# Tuning a minibinder against a Chryseobacterium CdiI immunity domain

The target, a CdiI immunity protein domain-containing protein from Chryseobacterium: METQITEVNRIIDTYLNFEFLSAIDEGQYKETVIEFFKNMDQLKARGLDKNDEFIRFINEIYYDRSEKFEEHPVYEERIQTVFSEITEYCSPPYFWTTPLEVYLKNKWGLLVNDDI

The starting minibinder, 70 residues long: QTELERQEEELEILKAELDIKLARLEELKNAGKDEEAKAFAKEVRPFKRVVEKLHNKVEFGKVREEMKQQ

Co-folded model of the target and the binder:
């Protein structure tokens, strides 16, 4: 069953849809990044990887959404930043090969709060 | 010259500048100048973010161009 790509699509629609991602402030964006990568990490733990099918899927979503970018530079920046991390169009540390808490701390300067 | 081509040229320039800054940081560490290395790393970090953002933009610009040709 090809449920992991369907779940990726759901996670992207939940946290990275245009109406939400373009409207939130920087604090809300940081929280969104944490939740997005927590959800992706669950799929990673269940065997999702950065294979050609996944990359093609993300690139297609990026292209489909890119027509909004000219008028919405904050949305463009946020989508490019997050999608670059899951496609590895970026520098280390990499989401796919780094434990979640280390990744968020070192790439994003964010801490996963489990009752600190 | 296309905007993507301009961005690729800019990225190569900024990558070279980043390499110089990272080499300087390594020199400070190797000389045992830990506080100077720490202070310089704080200056390098925002520049590294600029390079990363441009890298992301260039790679997805290539994706957009490839998709147009399909």
């Amino acid at each position: 069953m090809e449920t992991q790509i369907t779940e990726v699509n759901r996670i992207i629609d939940t946290y990275l849809n245009f109406e939400f991602l373009s409207a939130i402030d920087e604090g809300q964006y940081k929280e969104t990044v944490i939740e997005f990568f927590k959800n992706m990490d669950q799929l990673k733990a269940r065997g999702l990887d950065k294979n050609d099918e996944f990359i093609r899927f993300i690139n297609e979503i990026y292209y489909d959404r890119s027509e909004k970018f000219e008028e919405h530079p904050v949305y463009e920046e946020r989508i490019q930043t997050v999608f670059s991390e899951i496609t590895e169009y970026c520098s280390p540390p990499y989401f796919w090969t780094t434990p979640l808490e280390v990744y968020l701390k070192n790439k994003w300067g964010l801490l996963v709060n489990d009752d600190i | 010259q296309t905007e993507l081509e301009r961005q690729e040229e800019e990225l190569e320039i900024l990558k070279a500048e980043l390499d110089i800054k990272l080499a300087r940081l390594e020199e400070l560490k190797n000389a045992g100048k830990d506080e100077e290395a720490k202070a310089f790393a704080k200056e390098v970090r925002p520049f590294k973010r600029v390079v990363e953002k441009l890298h992301n933009k260039v790679e997805f610009g290539k994706v957009r161009e490839e998709m147009k040709q399909q």

The site spans helical target residues from N59 to T87 and the loop that follows. The binder meets it with its second helix, setting F60 against the target's Y62, F83, S84 and Y89, with polar contacts toward one end and M67 toward the other.

Every structure here is modelled, and every verdict on binding comes from computation, not experiment. Each variant is compared with the parent, the best design so far.

## F60Y+K68P

This pair is predicted to impair binding. The variant has no reliable docked model, so explanations are tentative. Binder Y60 brings a hydroxyl into a largely aromatic patch, while proline at 68, where lysine only grazes target Y63, may disturb the helix end.

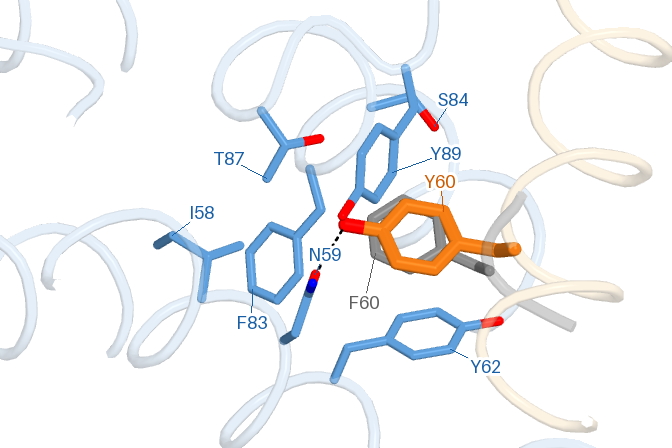
F60Y beside target Y62, F83, S84 and Y89, with the old side chain gray, the new one orange and target residues blue. In every panel, a dashed line is a polar contact in that particular model; only those that persist from model to model count as bonds in the text.

## F60K+R64A+M67I

Predicted binding is sharply impaired, and the binder cannot be placed with confidence. Lysine puts a charge where a ring sat, and the other replacements alter two binder side chains that rest against target Y63. Any of them could contribute.

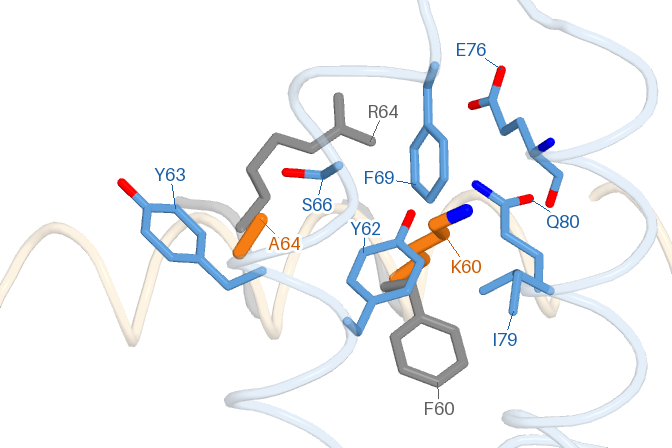
F60K and R64A laid onto the parent's pose, near target Y62, Y63 and Q80.

## F60T+V63H

These replacements are predicted to impair binding severely, leaving the pose uncertain. Threonine is probably too small to cover the patch under binder F60. Histidine is bulkier and more polar than the valine that touches target N59 and Y89.

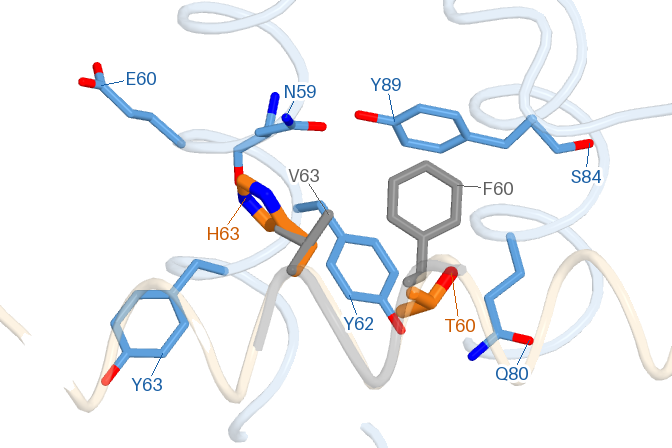
F60T and V63H laid onto the parent's pose, near target N59, Y62 and Y89.

## E52D+R64Y+K68V

The trio is predicted to impair binding, with no dependable pose. Binder E52 hydrogen-bonds to target S91 and forms a salt bridge with target K107. The shorter aspartate may not reach them, though the two replacements near target Y63 could also matter.

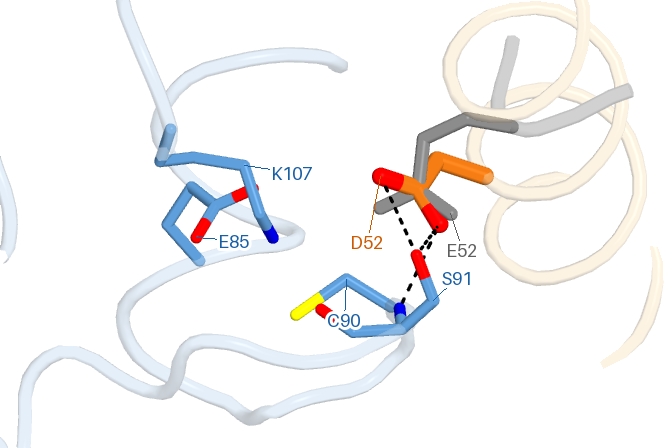
E52D among target E85, C90, S91 and K107.

## N56L+F60Y+R64W

Here predicted binding is heavily impaired and the docking is unresolved. Leucine cannot make binder N56's side-chain hydrogen bond to target S84, and it arrives with two other changes, so its share is unclear.

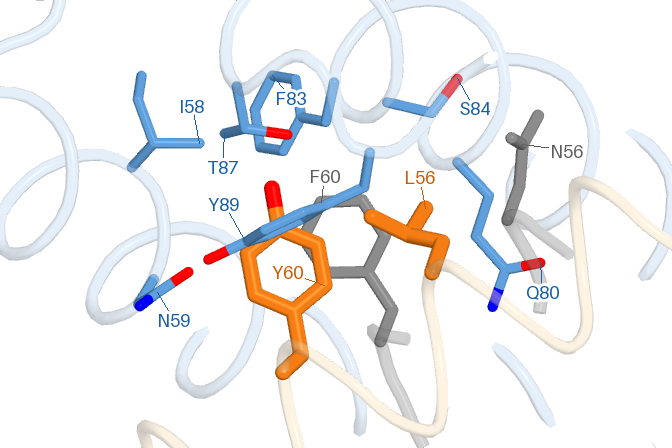
F60Y and N56L near target F83, S84 and Y89.

## F60W

On its own, F60W is predicted to improve binding. Tryptophan keeps phenylalanine's contacts, extends to target N59, Q80 and T87, and hydrogen-bonds to target S84. The larger ring seems to cover more of the patch while offering an NH to a polar neighbor. This variant becomes the parent.

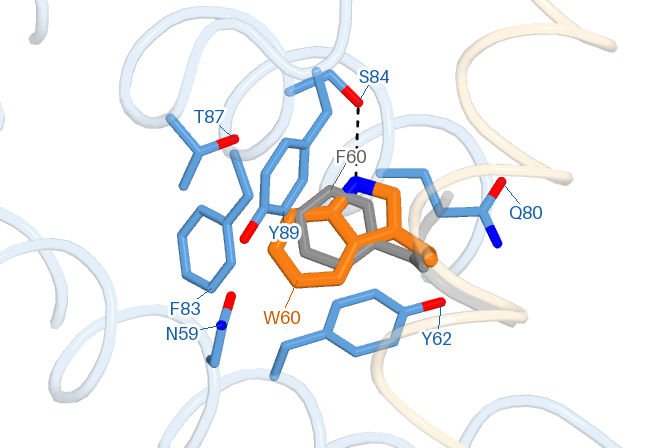
F60W among target N59, Y62, Q80, F83, S84, T87 and Y89.

## K57M+E59D+K68Q

Together these are predicted to impair binding. Locally little changes: binder M57 still just brushes target Q80, D59 still meets target Y89, and Q68 settles closer to target Y63. The likelier cost is elsewhere, as binder H55 loses target C90 and N56 loses target S84.

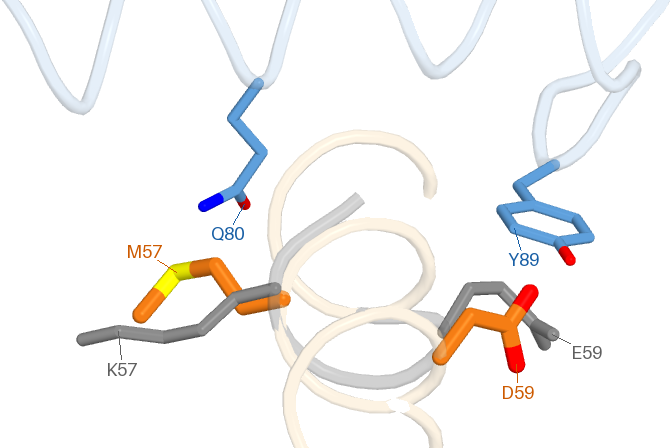
E59D and K57M with target Y89 and Q80.

## E52L+K53N+M67I

A large impairment of binding is predicted, and no trustworthy pose emerges. The replacements remove the charges behind two salt bridges, binder E52 to target K107 and binder K53 to target E77. Isoleucine's branched side chain may also fit poorly at 67.

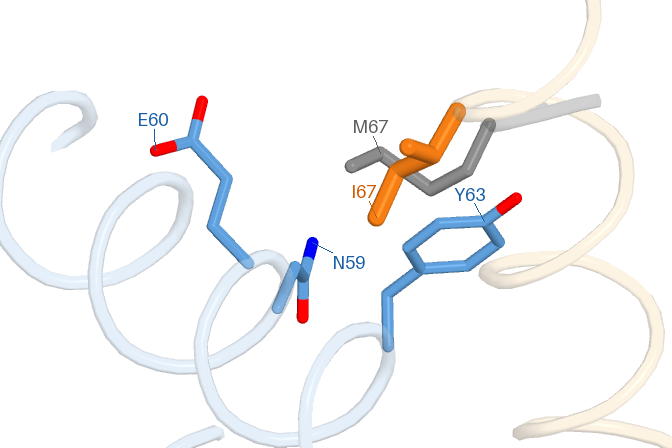
M67I beside target N59, E60 and Y63.

## H55D+K68M

This variant is predicted to impair binding. Binder H55 lies against target C90, whereas aspartate finds no lasting partner. Hydrogen bonding from binder E52 to target S91 thins, and binder N56 loses packing against target S84. The new contact between binder M68 and target Y63 apparently cannot compensate.

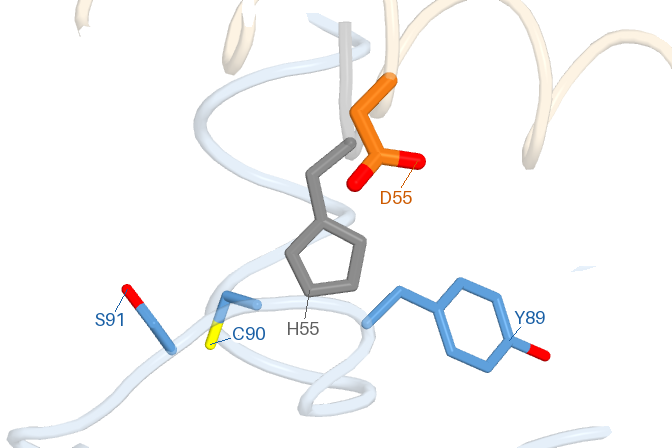
H55D near target Y89, C90 and S91.

## H55F+M67W

Predicted binding is essentially unchanged. Binder F55 retains target C90 and adds Y89, while binder W67 retains target E60 and Y63 and adds N59. Both positions seem to accept aromatic rings, but the added contact brings no net gain, so the parent stays.

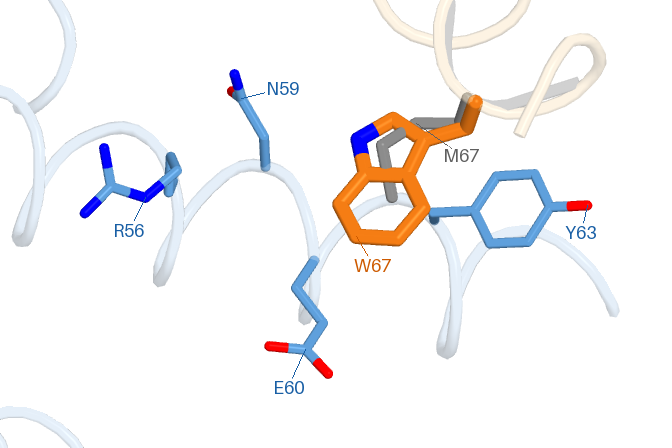
M67W beside target R56, N59, E60 and Y63.

## N56F+Q70M

The pair is predicted to impair binding greatly, and its placement is uncertain. Binder Q70 has no regular contact with the target, which casts suspicion on position 56. There, a bulky nonpolar ring replaces an amide that hydrogen-bonds to target S84.

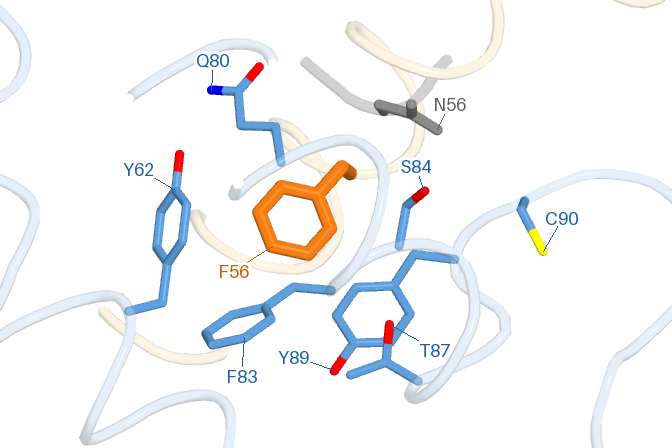
N56F near target Q80, S84, T87 and Y89.

## E52G+N56Q

These two are predicted to improve binding. Glycine gives up the salt bridge to target K107, but sheds a possible repulsion from target E85 and hydrogen-bonds to target S91 through its backbone. Binder Q56 lies against target S84 and makes a backbone-to-backbone hydrogen bond with target Y89, while binder H55 gains a bond to target C90's backbone.

Binder W60 and V63 lose some packing, so the benefit may come from a closer fit to the target's loop. Both replacements carry forward.

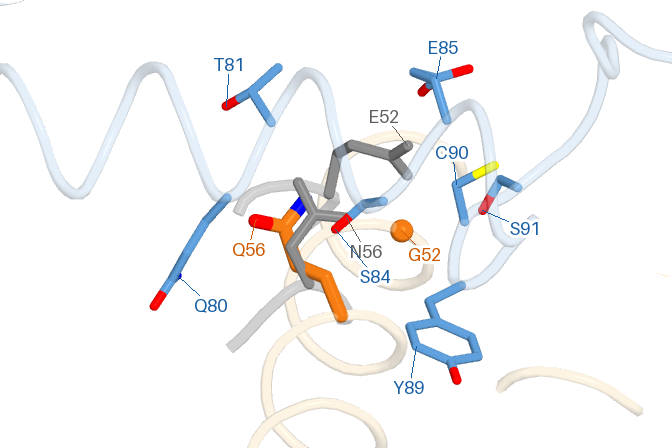
N56Q and E52G near target S84, E85, Y89, C90 and S91.

## Q56N+M67R

This combination is predicted to impair binding markedly. Binder N56 hydrogen-bonds to target S84, but the backbone link to target Y89 disappears. Binder R67 holds only target Y63, losing N59 and E60. Since asparagine served in earlier parents, the arginine or the new context of binder G52 may be responsible.

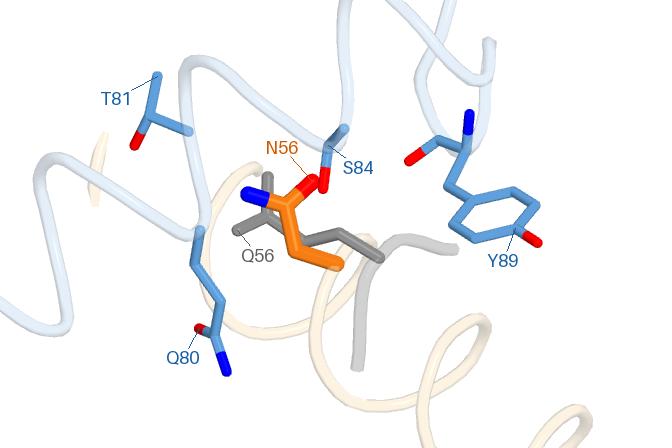
Q56N with target Q80, T81, S84 and Y89.

## R49Y+W60F+R64Y

The three are predicted to improve binding. Binder Y64 rests against target Y63, replacing arginine's hydrogen bond to target Y62 with contact between aromatic residues. Binder F60 gives up the S84 hydrogen bond and contact with target N59 and T87, but packs against target Q80 and S84. Position 49 stays clear of the target.

Elsewhere, binder L22 reaches target P92, K53 hydrogen-bonds to target T81, and Q56 meets target Q80. No single replacement can take the credit, but the preferred ring at 60 may depend on its neighbors. This is the new parent.

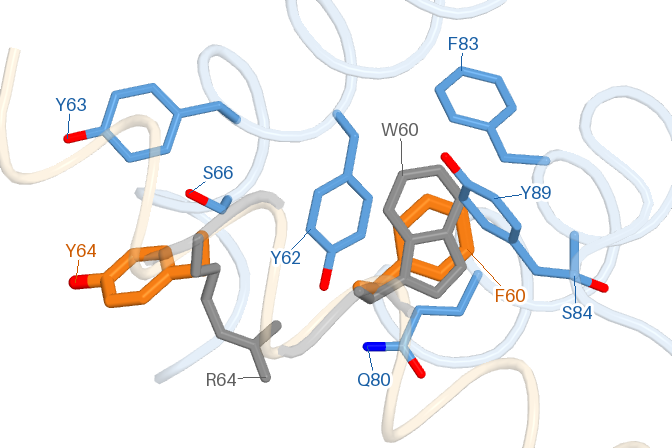
W60F and R64Y near target Y62, Y63, Q80, F83, S84 and Y89.

## E12V+Q56T+M67L

This set is predicted to leave binding about where it is. Binder T56 keeps the packing against target Q80 and S84 and the backbone link to target Y89, trading the hydrogen bond to S84 for another to Y89's backbone. Binder L67 matches methionine's contacts, position 12 is off the interface, and F60 loses target Q80. The parent is retained.

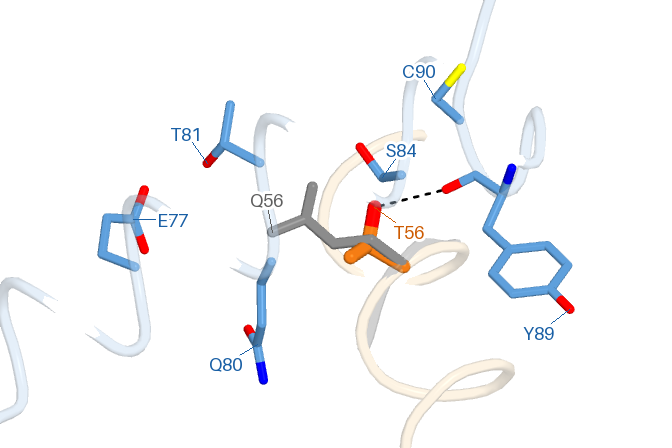
Q56T near target Q80, S84 and Y89.

## L18D+K53Q+H55V

Binding is predicted to be strongly impaired, with no convincing docked structure. Glutamine cannot form binder K53's salt bridge to target E77, and valine lacks the ring that binder H55 sets against target Y89 and C90. Binder L18 scarcely meets the target, though a charge there might disturb the binder's own fold.

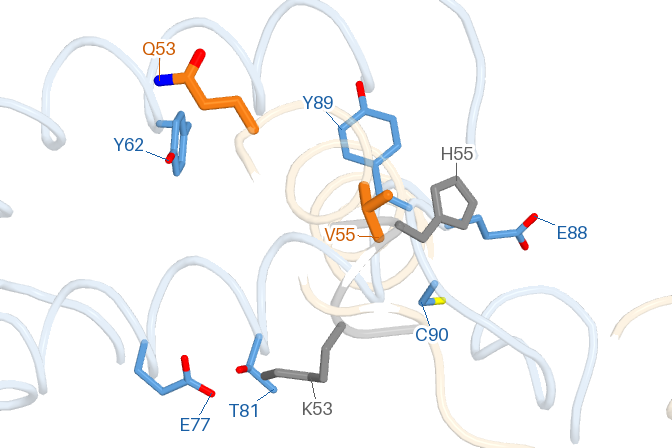
H55V and K53Q laid onto the parent's pose, near target E77, T81, Y89 and C90.

## What this target wants

The best design differs from the start by R49Y+E52G+N56Q+R64Y. It has a confidently modelled interface and much better predicted binding.

Its sequence: QTELERQEEELEILKAELDIKLARLEELKNAGKDEEAKAFAKEVRPFKYVVGKLHQKVEFGKVYEEMKQQ

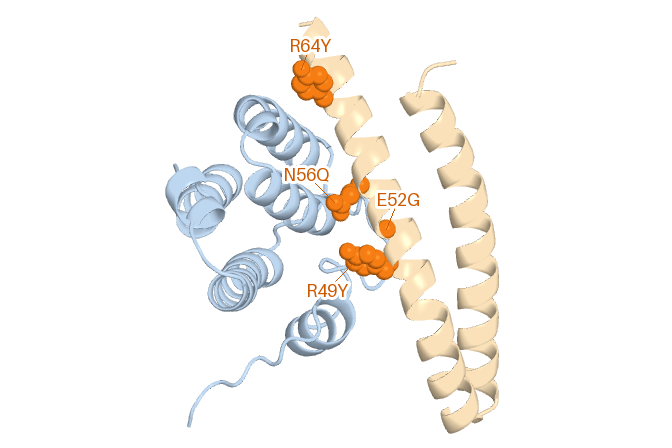
The final complex, with the target pale blue, the binder pale orange and side chains that differ from the start as orange spheres.

The predictions favor phenylalanine or tryptophan at binder position 60, against the target's Y62, F83 and Y89. They favor a polar residue at 56, with glutamine or threonine alongside glycine at 52, where the binder's backbone can hydrogen-bond to the target's loop. A ring suits 55, beside target C90, and lysine at 53 pairs with target E77.

Toward the binder's C-terminus, the favored design sets valine at 63 against target N59 and tyrosine at 64 against target Y63. Methionine, leucine and tryptophan all appear acceptable at 67.

The predictions disfavor variants with tyrosine, lysine or threonine at 60, leucine or phenylalanine at 56, aspartate or valine at 55, a neutral amide at 53, or isoleucine or arginine at 67. Each of these came with other replacements, so they are cautions rather than isolated effects.